Variants of a minibinder against a Mycobacteriales epoxide hydrolase

Target epoxide hydrolase: MRAIALISSPHPAALRRSTLTRRDQRHALLPTLLRYQLPIWPERLLTRNNAAEIERLVRARGCAKWLASEDFSQAIDHLRQAIQIPAAAHCALEYQRWAVRSQLRSEGRRFIRAMTQQLGMPLLHLRGDADPYVLADPVERTQRYAPHGRYISIAGAGHFSHEEAPEEVNRHLMRFLEQVHQLS

Starting 67-residue binder: HYSRLRFELRFPGEGVELDLPPDDPLSEPARELAKAMTVDVVEVAGIRVYVFENPLFEVPIYIIQPQ

The two are predicted to dock like this:
């Protein structure tokens, strides 16, 4: 049986509704989202100065404990290198551009329908409770589309809970994999 | 070992083939994600896990396929 695990990412329709109706979610997401719709400039912004913008974004979204750790020092080096791989910034931005456009196109509606039709498929969702980018509201709204999924909050983690609390996230993922294996 | 799962960037068609049936409801969405994200495959306790990552925003999406 196939299964899905998500970290931070809400259902696209839930995120749209939260952004439209809540000032806090709109302020957290919309300026960055709109900036990334511009051609060419966002790719340059993300890669210039040895990808310093990536560090700014990660520092704004990660928890203070992780930002002070050696784990962060290693993770940020990897992230800055990764975005500078040829075409990586463009591919990352094309995903965001696609996500905006897909809300209005048949491809996006089919994707949302497929995600909704997977309500019988096992779903695990993990969110850091200190995530300043994807707030609690869009994840709460996501439960309307996948009410039988497992929704777990990672205490004290920001947006990158798989980096910020890897042992706790790994425990949940391994438990989920075992449960999925038993169902197969 | 787990920490390596988060960043191995591979473009569509360069490292990982998605072994999904054509009429599976996830097959078309997964191929669309692979155009915009990197895909890696790992085996965890005999379970194949496709990891979709984007270094800008995310946070992995895991598609779990028991063998």
């Amino acid at each position: 049986m196939r299964a899905i695990a998500l970290i931070s990412s809400p259902h696209p329709a839930a995120l749209r509704r939260s952004t439209l109706t809540r000032r806090d979610q709109r302020h957290a997401l919309l300026p960055t989202l709109l900036r990334y719709q511009l051609p060419i400039w966002p790719e340059r912004l993300l890669t210039r100065n040895n990808a310093a913008e990536i560090e700014r974004l990660v520092r704004a979204r990660g928890c203070a404990k992780w930002l002070a750790s050696e784990d962060f020092s290693q993770a940020i080096d990897h992230l800055r290198q990764a975005i500078q791989i040829p075409a990586a910034a463009h591919c990352a931005l094309e995903y965001q551009r696609w996500a905006v456009r897909s809300q209005l196109r048949s491809e996006g509606r089919r994707f949302i329908r497929a995600m909704t039709q997977q309500l019988g498929m096992p779903l695990l969702h993990l969110r850091g409770d200190a995530d300043p980018y994807v707030l609690a509201d869009p994840v709460e709204r996501t439960q309307r589309y996948a009410p039988h999924g497992r929704y777990i909050s990672i205490a004290g983690a920001g947006h990158f809970s798989h980096e910020e609390a890897p042992e706790e996230v790994n425990r949940h993922l391994m438990r989920f994999l075992e449960q999925v294996h038993q169902l197969s | 070992h787990y920490s390596r799962l988060r960043f191995e960037l591979r473009f569509p068609g360069e490292g990982v083939e998605l072994d999904l049936p054509p009429d599976d409801p996830l097959s078309e969405p997964a191929r669309e994600l692979a155009k915009a994200m990197t895909v890696d495959v790992v085996e965890v306790a005999g379970i194949r896990v496709y990891v979709f990552e984007n270094p800008l925003f995310e946070v992995p999406i895991y598609i779990i396929q028991p063998q």

The site centres on the target strand from Ala3 to Ile7, which pairs with the binder's third strand. A target helix bearing Leu173 and Leu177 meets the binder's sheet, while target Tyr95 and Phe111 face its helix. The binder loop from Asn54 to Pro60 reaches target Ala92, His159 and His162.

All structures and binding outcomes here are computed predictions, not measurements. Each candidate carries one or more swaps in the binder and is compared with the parent sequence, the best design up to that point.

The first candidate changes arginine 6 to glutamine, in a loop where the arginine forms a salt bridge with target Glu163. Predicted affinity holds steady, and the parent sequence stays. Gln6 only grazes Glu163, suggesting that the charge pair contributes little.

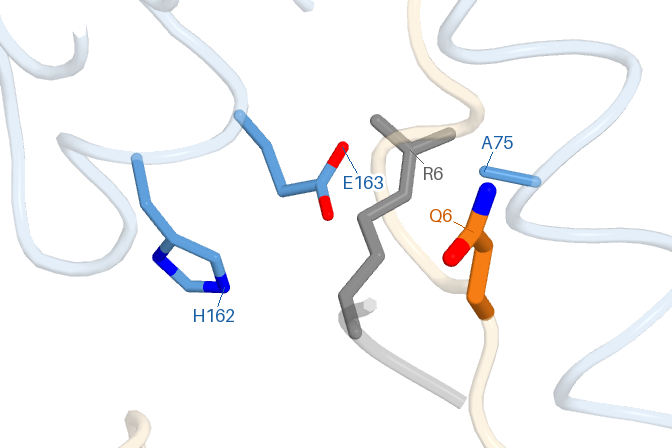
Arginine 6 (gray) to glutamine (orange), with target Ala75, His162 and Glu163 in blue. Here and below, any dashes link polar atoms that lie close in one sampled model; the text follows the consensus of the predictions, so the two can differ.

Valine 49 to leucine comes with isoleucine 61 to aspartate. Val49, on the second strand, touches target Leu177, and Ile61, on the third, touches target Leu6. Predicted affinity falls sharply, and no reliable bound arrangement emerges. A charge against a hydrophobic part of the target strand is a plausible cause, although the two swaps are not separated.

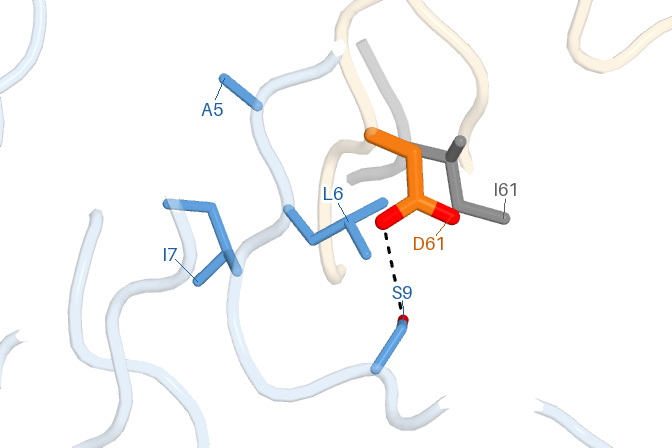
Isoleucine 61 to aspartate, with target Ala5, Leu6, Ile7 and Ser9.

Isoleucine 64 to tyrosine alters a third-strand residue that makes a backbone hydrogen bond with target Ala3 and nestles against target Phe176 and Leu177. The swap lowers predicted affinity and leaves the binder's placement uncertain. The space between the target's strand and helix may be too tight for a ring with a polar tip.

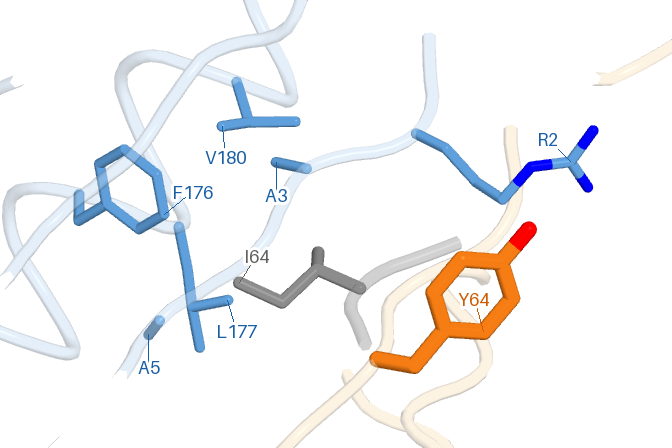
Isoleucine 64 to tyrosine, laid onto the parent pose, with target Ala3, Phe176 and Leu177.

The next candidate combines glutamate 28 to alanine, asparagine 54 to tyrosine and phenylalanine 57 to aspartate. Helical Glu28 forms a salt bridge with target Arg110. In the loop, Asn54 hydrogen-bonds to the backbone of target Ala92, while Phe57 touches target Tyr36 and Gln96 and bonds through its backbone to target His159. Predicted affinity falls. Without a dependable structure, the loss cannot be assigned to any one swap.

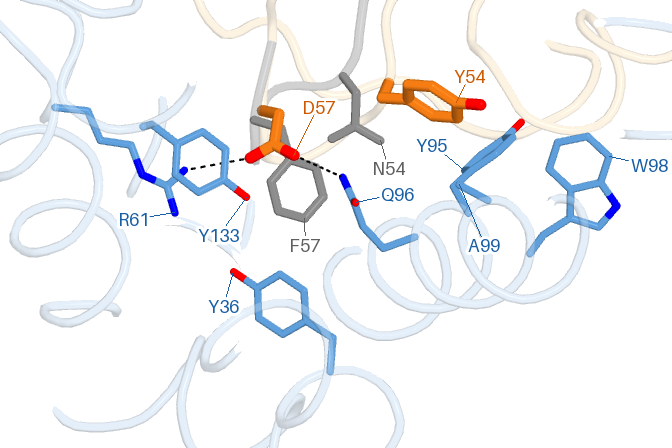
Phenylalanine 57 to aspartate and asparagine 54 to tyrosine, with target Tyr36, Tyr95 and Gln96.

Leucine 26 to threonine is paired with proline 66 to valine. Helical Leu26 lies against target Ile4, Gln118 and Met121, and Pro66 ends the third strand among target Met1, Val180 and Ser184. A large fall in predicted affinity follows, with no trustworthy pose. Reduced hydrophobic contact, loss of proline's rigidity, or both could be responsible.

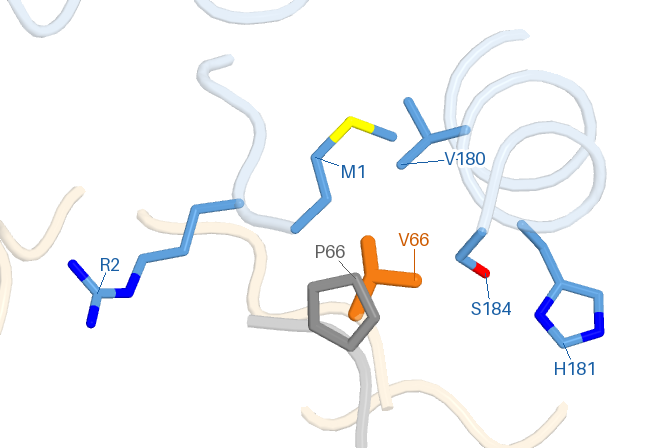
Proline 66 to valine, with target Met1, Val180 and Ser184.

Isoleucine 47 to asparagine changes a second-strand residue resting on target Leu177 and His181. Predicted affinity rises, and this candidate becomes the parent sequence. Asn47 still touches Leu177 and adds a hydrogen bond to its backbone, which a hydrocarbon side chain cannot offer. That bond may explain the gain, along with new contacts from binder Phe57 and Glu58 to target Phe160 and Gln96, respectively.

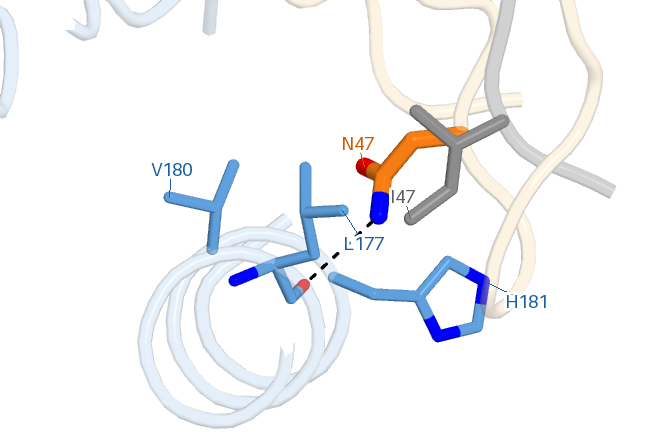
Isoleucine 47 to asparagine, with target Leu177, Val180 and His181.

Serine 3 to alanine accompanies leucine 33 to valine. The backbone of loop residue Ser3 hydrogen-bonds to target Asn170, and helical Leu33 touches target Tyr95. Together they raise predicted affinity, and both are carried forward. The binder shifts, its Ala3 brushing target Asn170 and Leu173 and its Val33 meeting target Phe111. Binder Leu5 gains a backbone hydrogen bond to target His162, while the Arg6 salt bridge disappears. The benefit may lie in this overall reseating.

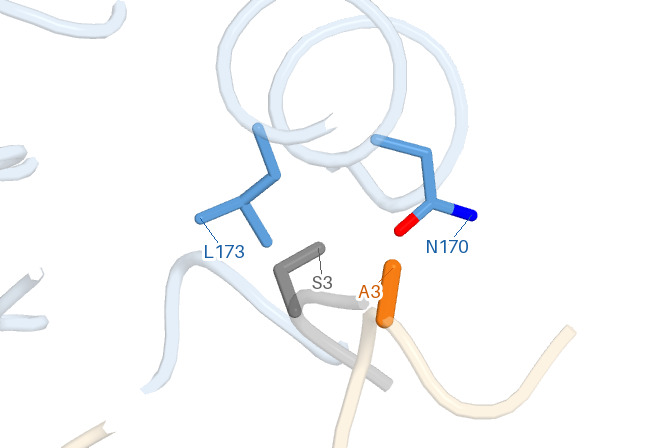
Serine 3 to alanine, with the earlier binder laid onto the new pose, near target Asn170 and Leu173.

Proline 66 to phenylalanine replaces the strand-end contact with target Met1, Val180 and Ser184. Predicted affinity falls steeply, and the binder cannot be placed with confidence. This single swap suggests that the compact, backbone-constraining proline ring suits the site much better than a bulky aromatic.

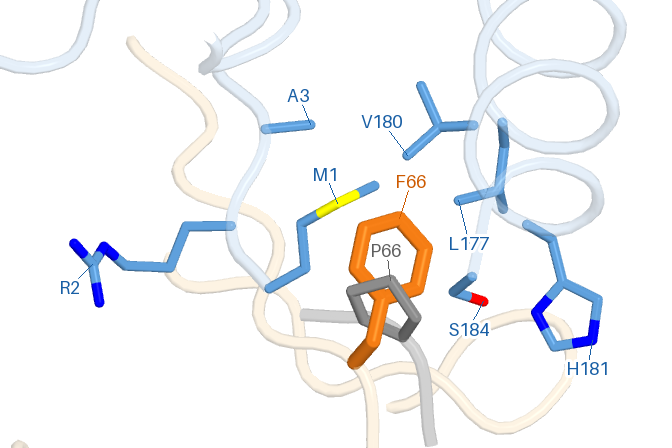
Proline 66 to phenylalanine, with target Met1, Val180, His181 and Ser184.

Glutamate 28 to methionine affects a helix position that now has no stable target contact. The result is a large fall in predicted affinity. Met28 reaches target Phe111 and the binder shifts, gaining contacts with target Tyr95 and Ala92 but losing hydrogen bonds to target His162 and Ser9. These mixed changes do not readily explain so large a loss.

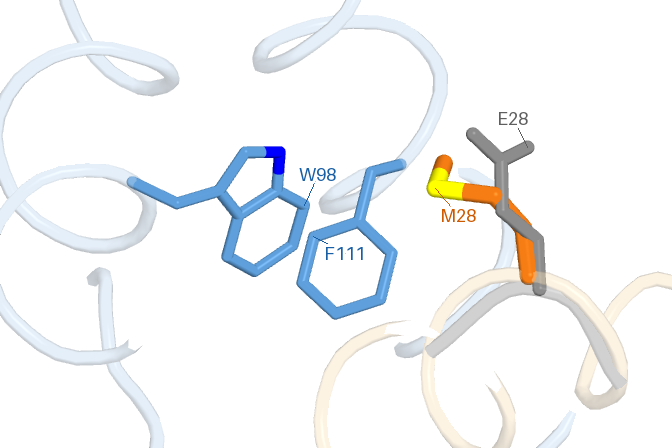
Glutamate 28 to methionine, with the earlier binder laid onto the new pose, near target Trp98 and Phe111.

Histidine 1 to valine changes the binder's first residue, which has no lasting partner on the target. Predicted affinity falls. Val1 finds no partner either, and although binder Leu5 loses its bond to target His162, the contacts give no clear cause.

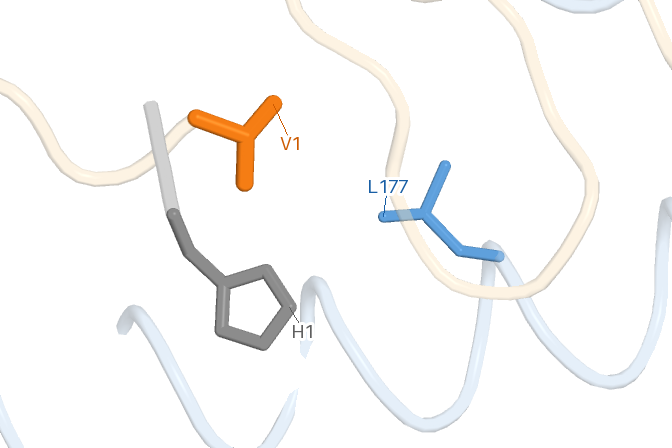
Histidine 1 to valine, with the earlier binder laid onto the new pose, near target Leu177.

Another candidate joins leucine 9 to methionine, leucine 20 to aspartate and proline 25 to aspartate. Of the loop residues, Leu9 skims target Ala82 and Ile85 and Leu20 touches target Arg2, while helical Pro25 has no regular contact. Predicted affinity is essentially unchanged, and none is kept. In a shifted pose, Met9 and Asp20 make no stable contact, and the Asp25 backbone bonds to Arg2. Binder Leu5 again loses its hydrogen bond, which therefore seems dispensable.

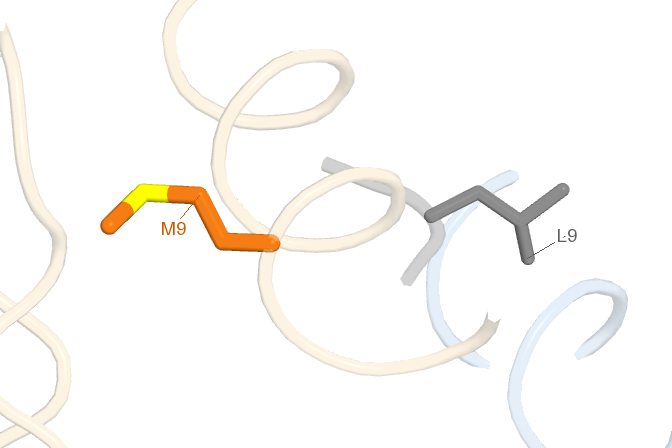
Leucine 9 to methionine, with the earlier binder laid onto the new pose and no target residue near enough to draw.

Proline 29 to tyrosine, alanine 36 to tyrosine and phenylalanine 57 to aspartate come together. On the helix, Pro29 touches target Phe111 and Ala36 just reaches target Tyr95. Phe57 lies among target residues including Pro10, Leu15 and Tyr133, with its backbone bonded to target His159. Predicted affinity rises, and all three enter the parent sequence.

The pose shifts. Binder Tyr29 keeps the Phe111 contact, binder Tyr36 spreads across target Glu94, Tyr95 and Trp98, and Asp57 hydrogen-bonds to His159. Binder Glu32 also gains a hydrogen bond to Trp98. Fuller coverage of this aromatic patch is a likely benefit, but no swap is isolated. Asp57 also appeared in an earlier candidate that lost ground, so a group's outcome says little about one member.

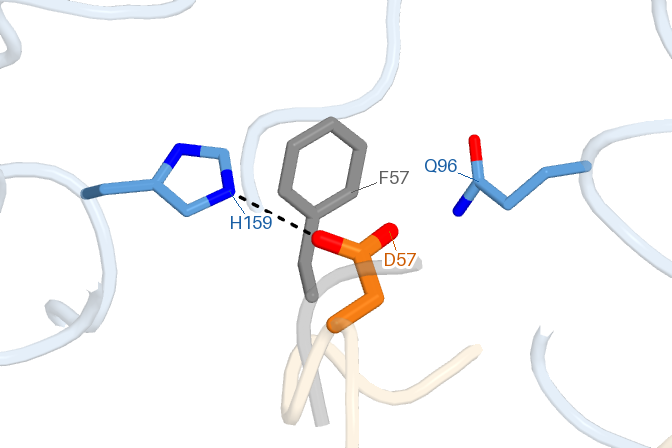
Phenylalanine 57 to aspartate, with the earlier binder laid onto the new pose, near target Gln96 and His159.

Next come alanine 3 to tryptophan, proline 25 to methionine and proline 66 to tryptophan. Binder Ala3 grazes target Asn170, Pro25 touches target Ala114, and Pro66 sits among target Met1, Val180 and Ser184. Predicted affinity falls. All three larger residues touch more of the target, and Trp66 adds hydrogen bonds to Met1 and Ser184, but binder Asn47 loses its bond to target Leu177. Bulk at position 66 may disturb that neighbouring contact, though the other swaps could contribute.

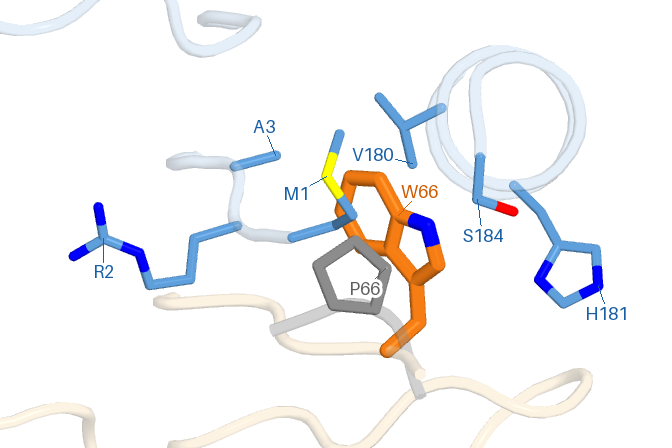
Proline 66 to tryptophan, with target Met1, Arg2, Val180 and Ser184.

Leucine 9 to phenylalanine is combined with aspartate 57 to glutamate. Leu9 now rests on target His78 and Ala82, and Asp57 bonds to target His159. Predicted affinity stays level, so the parent sequence is retained. Phe9 meets target Ala82, Ile85 and Ala88, while Glu57 loses the bond and only brushes target Phe160. Either the effects offset each other or both are small.

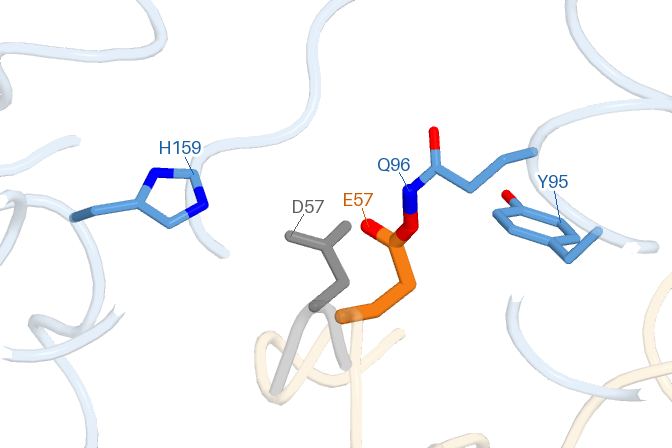
Aspartate 57 to glutamate, with target Tyr95, Gln96 and His159.

Leucine 9 to serine puts a small polar residue in place of the same contact with target His78 and Ala82. There is no appreciable change in predicted affinity, and the swap is not kept. Ser9 makes no stable contact, but binder Phe7 now reaches Ala82 and may compensate.

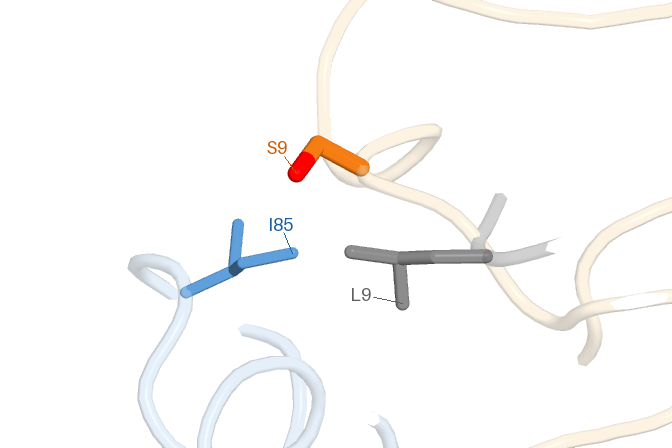
Leucine 9 to serine, with the earlier binder laid onto the new pose, near target Ile85.

Glutamate 28 to tryptophan changes a helix residue that still lacks a steady partner. Predicted affinity remains about the same, and Glu28 stays. Trp28 lies against target Trp98, Glu107 and Phe111, so added contact here brings no evident benefit. Methionine fared much worse, but in a different parent sequence.

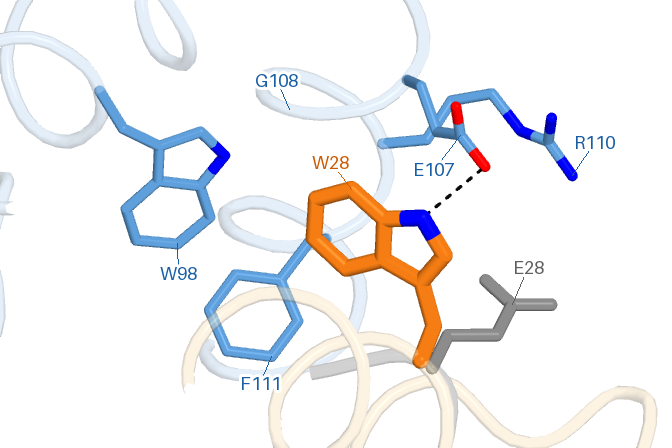
Glutamate 28 to tryptophan, with target Trp98, Glu107 and Phe111.

Asparagine 47 to isoleucine restores the starting residue where the asparagine bonds to the backbone of target Leu177. The reversal lowers predicted affinity. Ile47 touches target Leu177 and His181 without the bond, and binder Pro66 loses contact with target Val180 and Ser184. Asparagine is thus favored in two backgrounds, which supports a role for its hydrogen bond.

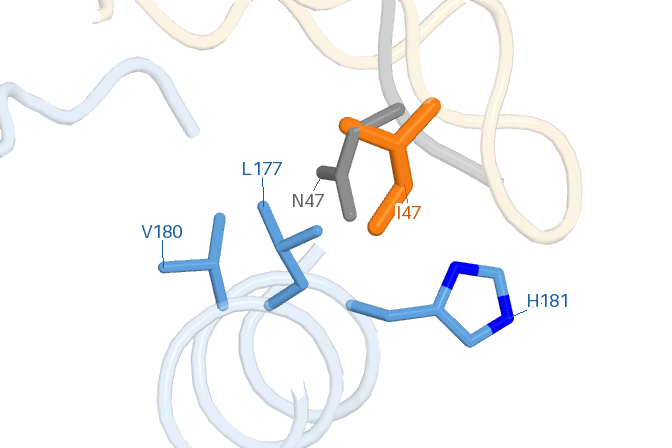
Asparagine 47 to isoleucine, with target Leu177, Val180 and His181.

Proline 60 to phenylalanine alters the loop residue just before the third strand, which touches target Ile7 and His162. Predicted affinity falls. Phe60 keeps both contacts and adds a backbone hydrogen bond with Ile7, but binder Asp24, Val33 and Glu58 lose packing against target Arg2, Tyr95 and Leu79, respectively. Proline may hold the loop in a shape that suits the wider interface.

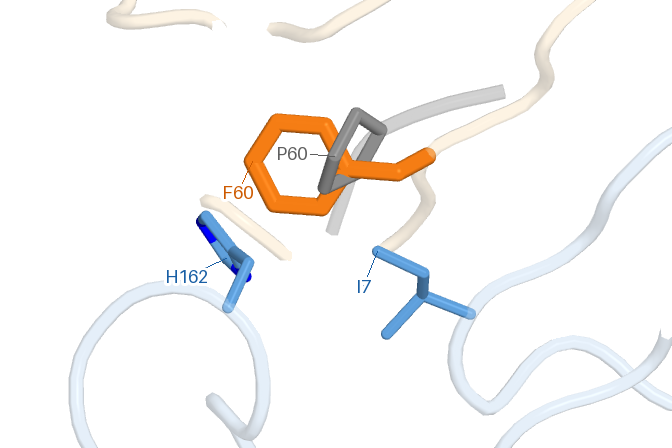
Proline 60 to phenylalanine, with target Ile7 and His162.

The best design overall is the candidate that introduced the two helix tyrosines. It differs from the start by Ala3, Tyr29, Val33, Tyr36, Asn47 and Asp57, and has far higher predicted affinity and a confidently modelled interface.

Final binder: HYARLRFELRFPGEGVELDLPPDDPLSEYAREVAKYMTVDVVEVAGNRVYVFENPLDEVPIYIIQPQ

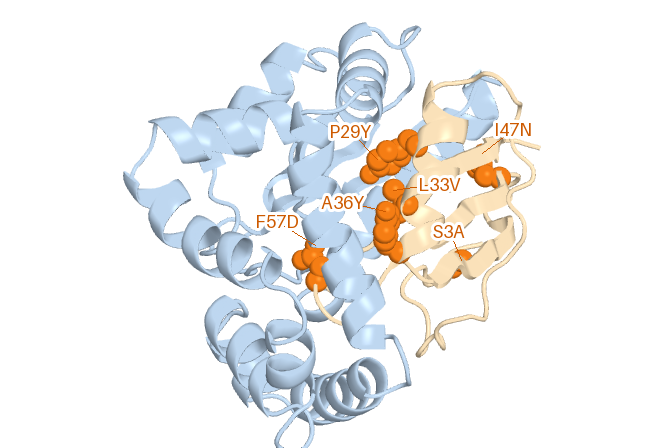
The whole final complex, with the target pale blue, the binder pale orange and side chains that differ from the start as orange spheres.

The predictions favor a binder whose third strand pairs with target Ala5 and Ala3 through Tyr62 and Ile64, with hydrophobic Ile61 alongside and prolines at positions 60 and 66. Around target Leu177 they favor small hydrophobic residues, Val44 and Val49, together with the hydrogen-bonding amide of Asn47. On the binder helix, Tyr29, Val33 and Tyr36 cover target Phe111, Tyr95 and Trp98, though each is supported only in combination. In the loop, Leu56 supplies hydrophobic packing against target Leu46 and Leu93, and position 57 can accommodate an acidic residue.

Binder positions 6 and 9 appear tolerant. The predictions argue against aromatic bulk at positions 60, 64 and 66, methionine at 28, valine at 1 and, less certainly, a charge at 61. Extra contacts alone do not ensure higher predicted affinity, especially when they displace existing ones.